# Designing a minibinder for a DUF7344 domain

How can a small protein grip a surface where acids and bases lie among histidines and small nonpolar side chains? It must compete with water, which already suits the charged groups well. This is the problem posed by a largely helical site on the target, a DUF7344 domain-containing protein from Halobacteria.

Target sequence: MSQTLTEFTDDLPRIADLTETERHTLLRDDRRRLVLDVFAERPSTVTLSEVATEIDAREGGYDADSDAVERVEVSLHHTHLPKMDELGVLSYRPETHHIVQ

Starting binder sequence: PSPYYSSSEYYKFALEMLKYAEKWAKEDDIEALRELLDNVEEVREDVEEAEIEDEEREEILSILKKVEEIAEEKLRRQ

Here is the predicted structure of the unmutated complex.
């Protein structure tokens, strides 16, 4: 959890606190929505590589193309995880590639 | 608390993106270059708003400009 454990039933802690505009910004991008889905389905997922692998698979990456996963990783690392961190829905540590909910 | 990263983190972002721009331009990976341009724009916006020294901001923005130029040059040749 990127927030305290005091609100057990709300594992996406801060989406409810977002303005309408912020929520739209968060959810309009398919990969940001997929990050949220991955964490809801697999809350033990904590690294950039784990999330990118899951997202690539869901986007139809059945070809096992390592370049495709790398493209997802670069996008998550430089754009999506920082944006989601900025909105307060997770904490991303770029130096270790760890994500804290 | 600032919602932005430090200047050293943005430097690393920009240099990493430059490495990928050169790699994907060499590989003719058009899809990767298009996505990279979107990433550059998001990072540029954050760097412009971050509370970092003006000199550091200008250096980071200069690197991001190079990333953009490499990707755009390749995309125009399609």
């Amino acid at each position: 959890m990127s927030q305290t454990l005091t609100e057990f039933t709300d594992d996406l802690p801060r989406i409810a606190d977002l303005t309408e505009t912020e929520r739209h910004t968060l959810l309009r991008d398919d990969r940001r929505r997929l990050v949220l889905d991955v964490f809801a389905e697999r809350p033990s997922t904590v690294t950039l590589s784990e999330v990118a692998t899951e997202i690539d698979a869901r986007e139809g990456g059945y070809d096992a193309d390592s370049d495709a996963v790398e493209r997802v990783e670069v996008s998550l690392h430089h754009t999506h995880l920082p944006k989601m961190d900025e909105l307060g829905v997770l904490s991303y540590r770029p130096e270790t590639h760890h994500i804290v909910q | 608390p600032s919602p932005y990263y430090s200047s050293s983190e943005y430097y690393k972002f920009a240099l990493e993106m430059l490495k990928y721009a050169e790699k994907w331009a060499k590989e003719d990976d058009i899809e990767a270059l298009r996505e990279l341009l979107d990433n550059v724009e998001e990072v540029r916006e954050d760097v412009e708003e971050a509370e970092i020294e003006d000199e550091e901001r200008e250096e980071i923005l200069s690197i991001l400009k190079k990333v953009e130029e490499i990707a755009e040059e390749k995309l125009r040749r399609q």

Nothing here is measured; every structure and outcome is a computed prediction. The 78-residue binder meets the target with two helices and nearby loops. Each variant is made from, and compared with, the working design, meaning the best one so far.

## The helix faces opposite the target's His78 and Thr79

Met17, in the binder's first helix, rests against the target's His78. Is predicted binding lost on changing methionine 17 to glutamate?

Prediction: Yes, it declines sharply, and the change is dropped. No reliable bound arrangement emerges. A likely reason is that a carboxylate gives up water at great cost in a spot suited to nonpolar packing.

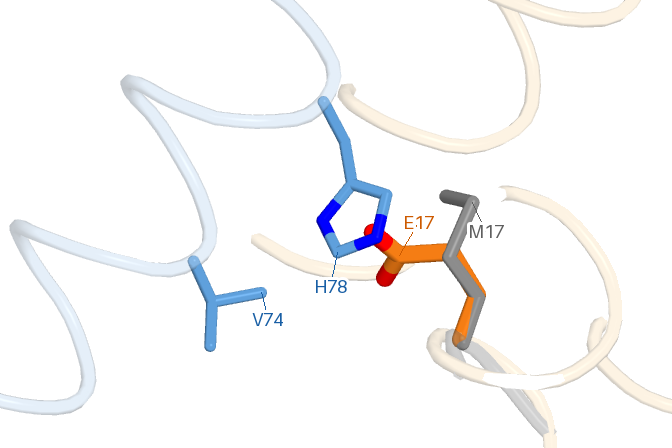
Methionine 17 to glutamate, overlaid on the earlier design's pose, with the old side chain gray, the new one orange and the target's Val74 and His78 blue. Each close-up shows one of several predicted models, with close polar atoms joined by dashes; the text goes by what most predictions agree on, which may be fewer bonds.

In the binder's second helix, Asn39 touches and hydrogen-bonds to the target's Thr79. Is the asparagine 39 to phenylalanine variant expected to bind worse?

Prediction: Yes, far worse, so Asn39 stays. The binder cannot be placed with confidence. The ring cannot replace the hydrogen bond and may be too bulky for the space.

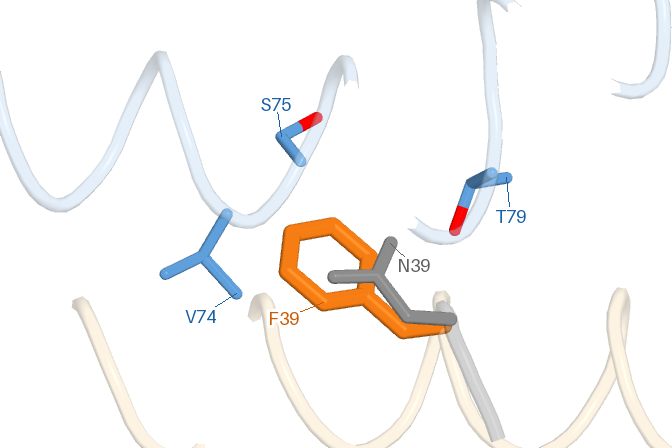
Asparagine 39 to phenylalanine, with the target's Val74, Ser75 and Thr79.

## Around the target's Glu70 and Arg71

Lys23, in the binder's first helix, forms a salt bridge with the target's Glu70. Could changing lysine 23 to arginine boost predicted affinity?

Prediction: Yes, it likely does, and this variant becomes the working design. Arg23 keeps the same salt bridge. Its broad guanidinium group may meet the carboxylate with better geometry.

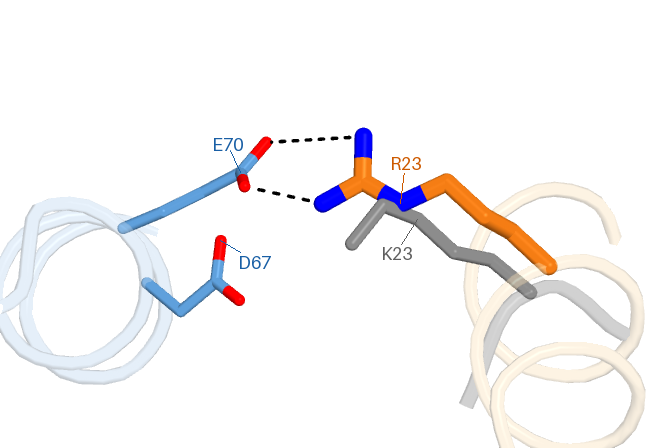
Lysine 23 to arginine, with the target's Asp67 and Glu70.

Glu31, in the binder's second helix, only grazes the target's Arg71. Is modelled binding lost with glutamate 31 to arginine?

Prediction: No, it improves, and the change is carried forward. The new arginine lies near the target's Arg31 and Arg71, which should repel it, so local contacts do not explain the gain. Elsewhere, the binder's Tyr5 gains contact with the target's Asp85 and Glu86, while hydrogen bonds to the target's His77 and Thr79 disappear.

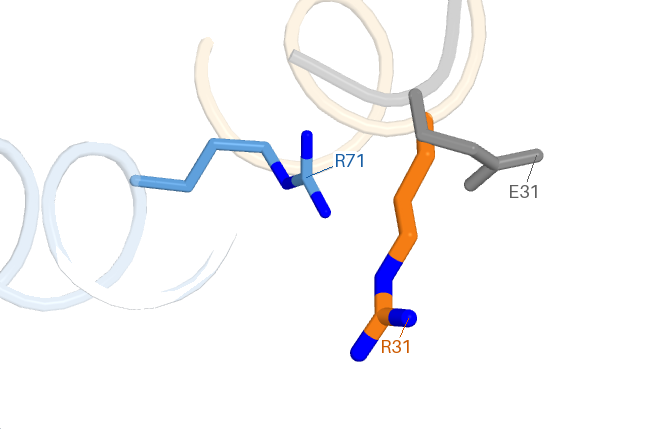
Glutamate 31 to arginine, with the target's Arg71.

## Along the target from Val74 to Glu86

Asp46, in the binder's second helix, now forms a salt bridge with the target's Lys83 and lies against its similarly charged Glu86. Is the aspartate 46 to tyrosine variant expected to bind worse?

Prediction: Yes, much worse, and it is set aside. Tyr46 touches the target's Pro82 and hydrogen-bonds to the backbone of its Lys83. These contacts apparently cannot make up for losing the salt bridge and the binder's Tyr5 contact with the target's Asp85.

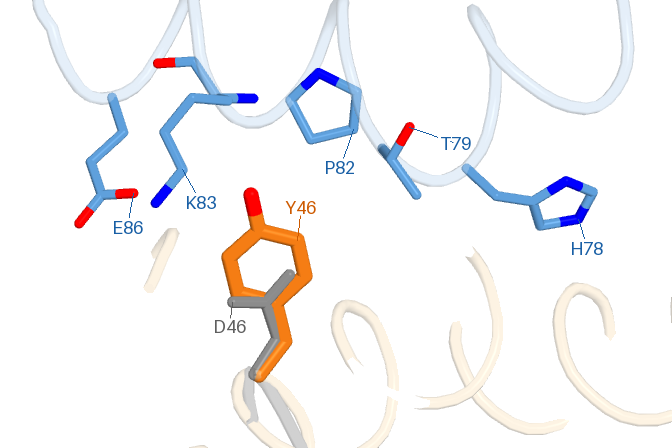
Aspartate 46 to tyrosine, with the old binder overlaid on the new pose, near the target's Pro82, Lys83 and Glu86.

The binder's Tyr10, in the first helix, hydrogen-bonds to the target's Glu86, and its Val43, in the second, touches the target's Thr79. Could tyrosine 10 to glutamate plus valine 43 to tyrosine raise computed affinity?

Prediction: No, the pair likely weakens binding greatly and is dropped. No dependable complex results. Repulsion between acids or crowding by the new ring could be responsible, but the effects are not separated.

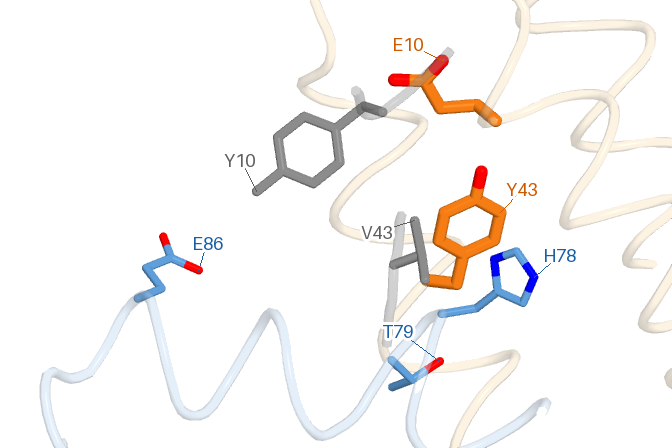
Valine 43 to tyrosine and tyrosine 10 to glutamate, with the target's His78, Thr79 and Glu86.

Tyr20, in the binder's first helix, leans on the target's Val74. Is predicted binding lost with tyrosine 20 to tryptophan?

Prediction: Yes, it falls steeply, so Tyr20 remains. Trp20 reaches the target's Glu70 as well as Val74, but distant contacts vanish, including a salt bridge from the binder's Glu45 to the target's Arg28. The larger ring may shift how the whole binder sits.

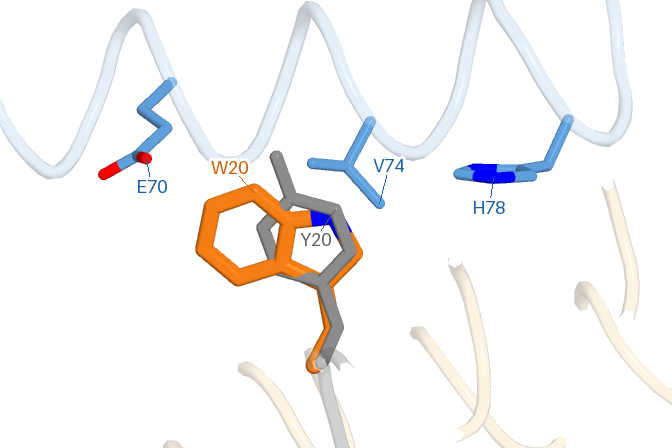
Tyrosine 20 to tryptophan, with the target's Glu70, Val74 and His78.

Pro3, in the binder's opening loop, touches the target's Glu86. Is the proline 3 to tryptophan variant expected to bind less well?

Prediction: Yes, less well, and it is not kept. Trp3 spreads over the target's Pro82, Asp85 and Glu86, while the binder's Tyr4 and Tyr5 lose contacts there. It seems to compete with its own neighbours.

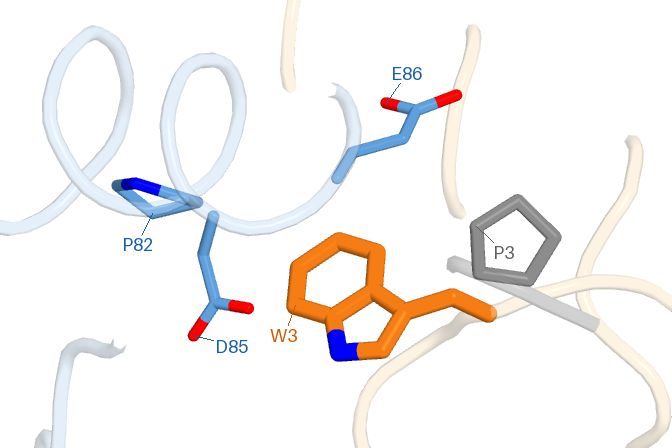
Proline 3 to tryptophan, with the target's Pro82, Asp85 and Glu86.

Glu42, in the binder's second helix, forms salt bridges with the target's Arg28, Arg32 and Lys83, touches its Thr79 and lies near its Asp29. Could glutamate 42 to aspartate strengthen modelled binding?

Prediction: No, it likely reduces binding severely, so Glu42 stays. Asp42 still touches the target's Thr79 but makes none of the salt bridges. The charge is unchanged, which suggests that the shorter side chain lacks the reach.

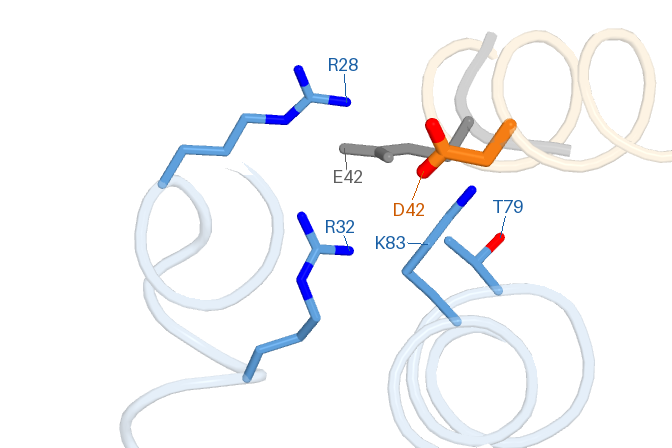
Glutamate 42 to aspartate, with the target's Arg28, Arg32, Thr79 and Lys83.

Glu16, in the binder's first helix, touches and hydrogen-bonds to the target's His78. Glu45, in its second, pairs with the target's Arg28 and Lys83. Is computed binding lost with glutamate 16 to phenylalanine plus glutamate 45 to threonine?

Prediction: Yes, it drops heavily, and neither change is kept. The binder's placement becomes uncertain. Each change removes a carboxylate that had a polar partner, so either or both could be the cause.

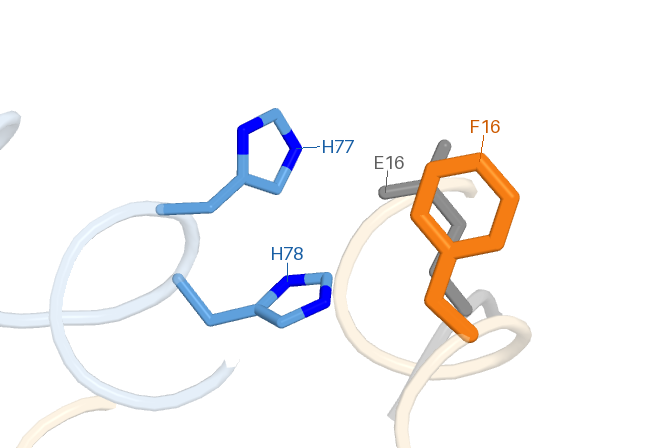
Glutamate 16 to phenylalanine, with the target's His77 and His78.

## Both helices and their connecting loop

Ala32, in the binder's second helix, sits against the target's Arg71. Is the alanine 32 to serine variant expected to bind worse?

Prediction: No, better, and it becomes the working design. Ser32 keeps the contact and adds a hydrogen bond to that arginine, a plausible benefit for little extra bulk. The binder's Arg23 also gains a salt bridge to the target's Asp67, though its Tyr5 leaves the target's Asp85 and Glu86.

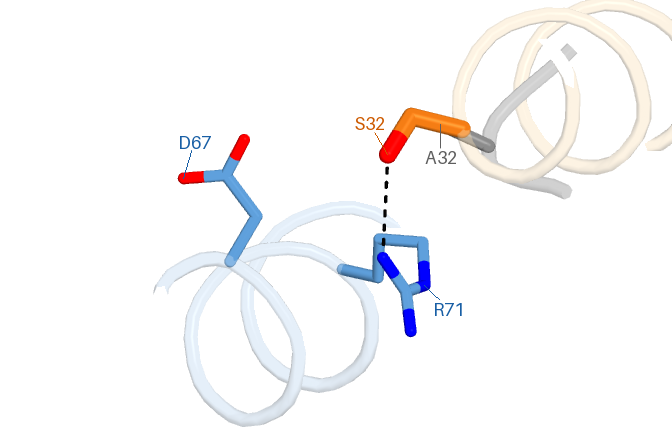
Alanine 32 to serine, with the target's Asp67 and Arg71.

Leu36, in the binder's second helix, just brushes the target's Val74. Could leucine 36 to valine boost predicted affinity?

Prediction: No, binding likely falls a long way, and Leu36 is retained. Val36 has no lasting target contact, and the binder's Phe13 leaves the target's His77. Valine is shorter and less suited to helices, so it may undermine the packing behind the interface.

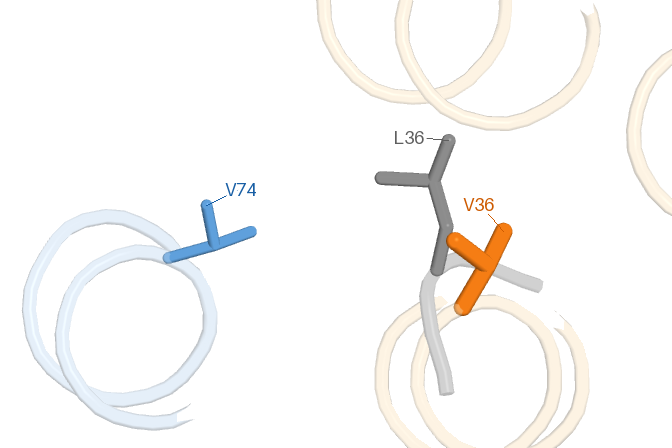
Leucine 36 to valine, with the target's Val74.

In the first helix, the binder's Met17 still rests on the target's His78. Is modelled binding lost with methionine 17 to aspartate?

Prediction: Yes, it declines drastically, and the variant is discarded. As with glutamate, no trustworthy complex forms, strengthening the inference that this spot tolerates an acid poorly.

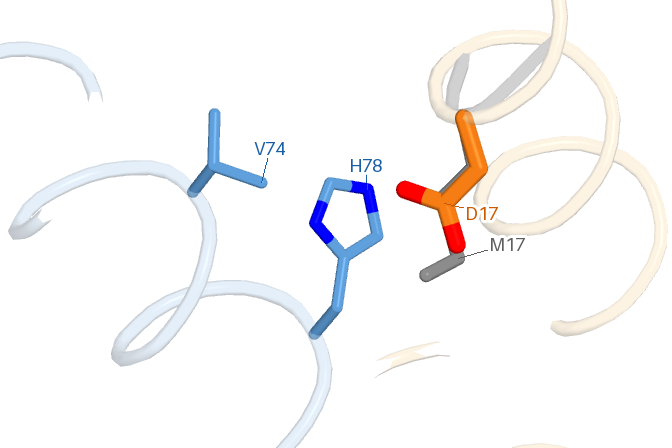
Methionine 17 to aspartate, overlaid on the earlier design's pose, with the target's Val74 and His78.

Phe13, in the binder's first helix, nestles among the target's His77, His78, Pro82 and Pro94. Is the phenylalanine 13 to glutamine variant expected to bind worse?

Prediction: Yes, far worse, so Phe13 stays. No convincing bound position is found. A flexible polar amide is probably a poor substitute for an aromatic face among histidine and proline rings.

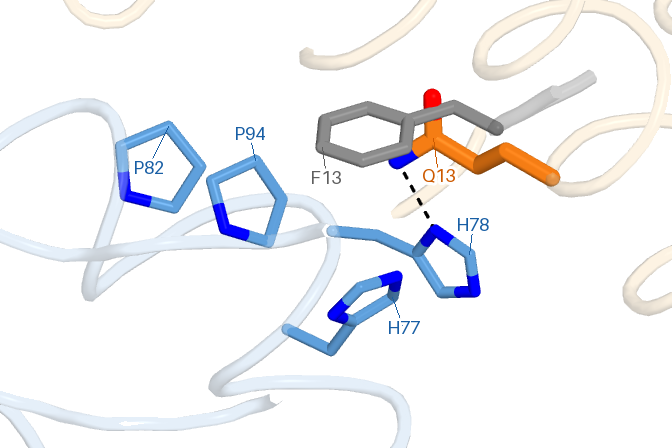
Phenylalanine 13 to glutamine, with the target's His77, His78, Pro82 and Pro94.

Tyr10, in the binder's first helix, now has no consistent target contact. Could tyrosine 10 to asparagine improve computed binding?

Prediction: No, it likely weakens binding greatly and is rejected. Asn10 also lacks a steady partner, while the binder's Tyr4, Tyr5 and Glu16 lose contacts. The tyrosine may support nearby interface residues, though the evidence is indirect.

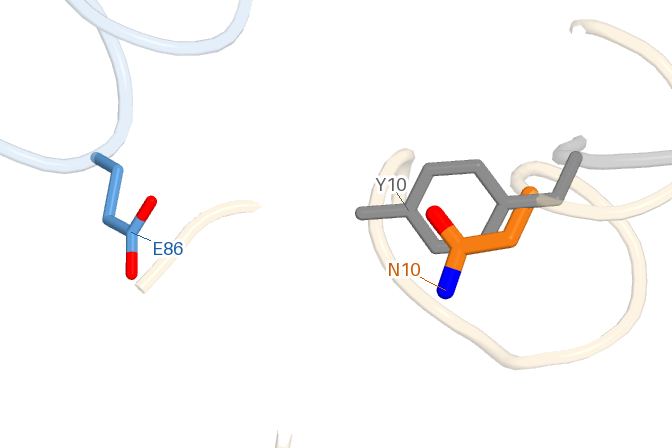
Tyrosine 10 to asparagine, with the target's Glu86.

The binder's Met17 touches the target's His78, and its Asp29, in the connecting loop, lies near another acid, the target's Asp67. Is predicted binding lost with methionine 17 to leucine plus aspartate 29 to asparagine?

Prediction: No, it strengthens, and both changes enter the working design. Leu17 keeps a nonpolar contact with the histidine, while Asn29 replaces a close like charge with a hydrogen bond to the target's Asp67. Both are plausible benefits, but neither is tested alone.

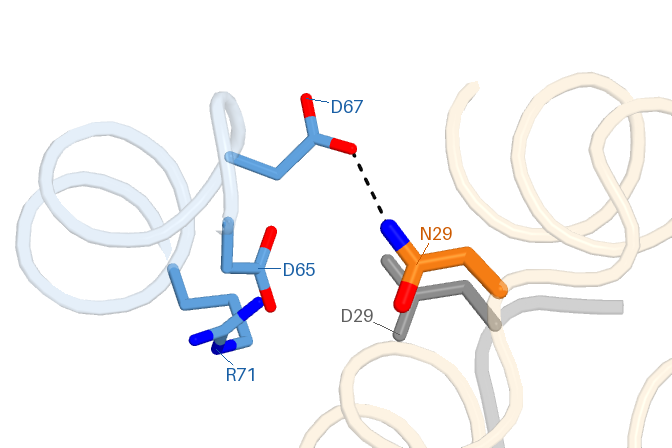
Aspartate 29 to asparagine, with the target's Asp65, Asp67 and Arg71.

## The second helix's far end and the opening loop

Glu49, in the binder's second helix, has no steady partner on the target. Is the glutamate 49 to arginine variant expected to bind worse?

Prediction: No, about equally, and the working design is unchanged. Arg49 comes near the target's Lys83, but water may screen these like charges at the rim.

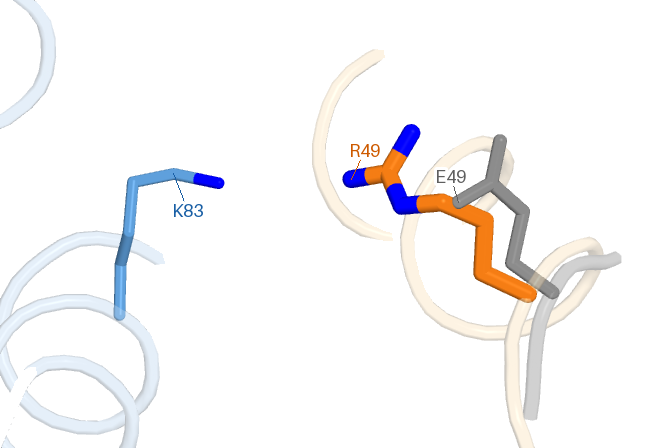
Glutamate 49 to arginine, with the target's Lys83.

Ser2, in the binder's opening loop, makes no lasting target contact. Could serine 2 to proline boost modelled affinity?

Prediction: No, binding likely stays level, and Ser2 remains. Pro2 finds no partner either. The binder's Tyr4 loses touch with the target's Glu86, apparently at little cost.

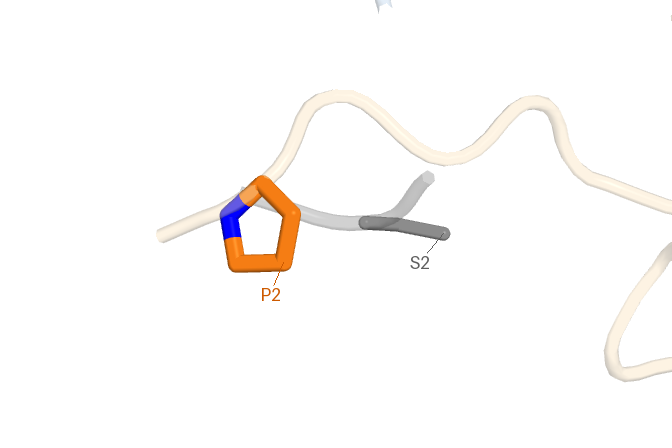
Serine 2 to proline, with no target residue close enough to be drawn.

The binder's Pro3, in the same loop, now only skims the target's Glu86, and its Lys19, in the first helix, has no regular target contact. Is predicted binding lost with proline 3 to leucine plus lysine 19 to glycine?

Prediction: No, it is preserved, though the pair is not adopted. Leu3 skims the same glutamate and Gly19 stays out of contact, which probably explains why little changes.

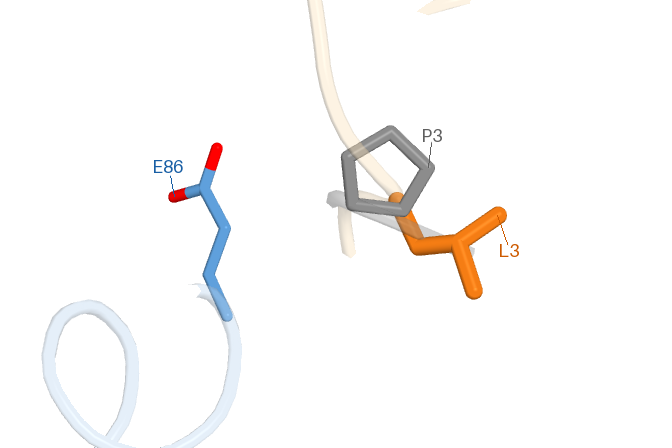
Proline 3 to leucine, with the target's Glu86.

## The whole interface

The best design overall carries methionine 17 to leucine, lysine 23 to arginine, aspartate 29 to asparagine, glutamate 31 to arginine and alanine 32 to serine. It is predicted to bind far better than the starting design, and its interface is modelled with confidence.

Final binder sequence: PSPYYSSSEYYKFALELLKYAERWAKEDNIRSLRELLDNVEEVREDVEEAEIEDEEREEILSILKKVEEIAEEKLRRQ

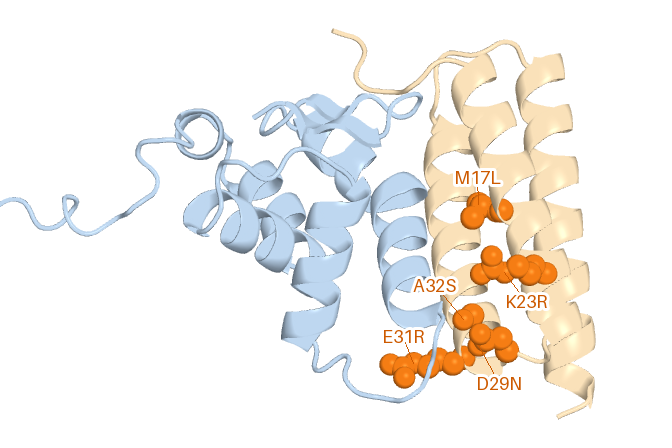
The final complex, with the target pale blue, the binder pale orange and the side chains that differ from the start as orange spheres.

The predictions favor a close-fitting, largely nonpolar centre on the binder's first helix. It has an aromatic Phe13 among the target's histidines and prolines, leucine or methionine at position 17 against the target's His78, and tyrosine rather than tryptophan at position 20 over the target's Val74. Beside these, the binder's Glu16 hydrogen-bonds to the histidines, although its contribution is never isolated.

Facing the target's Asp67, Glu70 and Arg71, the predictions favor polar partners on the binder: arginine at 23, a small hydrogen-bonding serine at 32 and, in combination with Leu17, neutral asparagine at 29. Arginine at binder position 31 is also favored, for unclear reasons. Toward the target's Thr79 and Lys83, the preferred binder residues are a compact Asn39, an acidic Asp46 and the longer acid Glu42, although Glu42's salt bridges are absent from the final model.

The predictions argue against acids at binder position 17, glutamine at 13, and large rings at 3, 39 or 46. They also discourage shrinking Tyr10 or Leu36, which appear to matter despite little direct contact. Binder positions 2, 19 and 49 seem to tolerate the changes tried, with no predicted gain.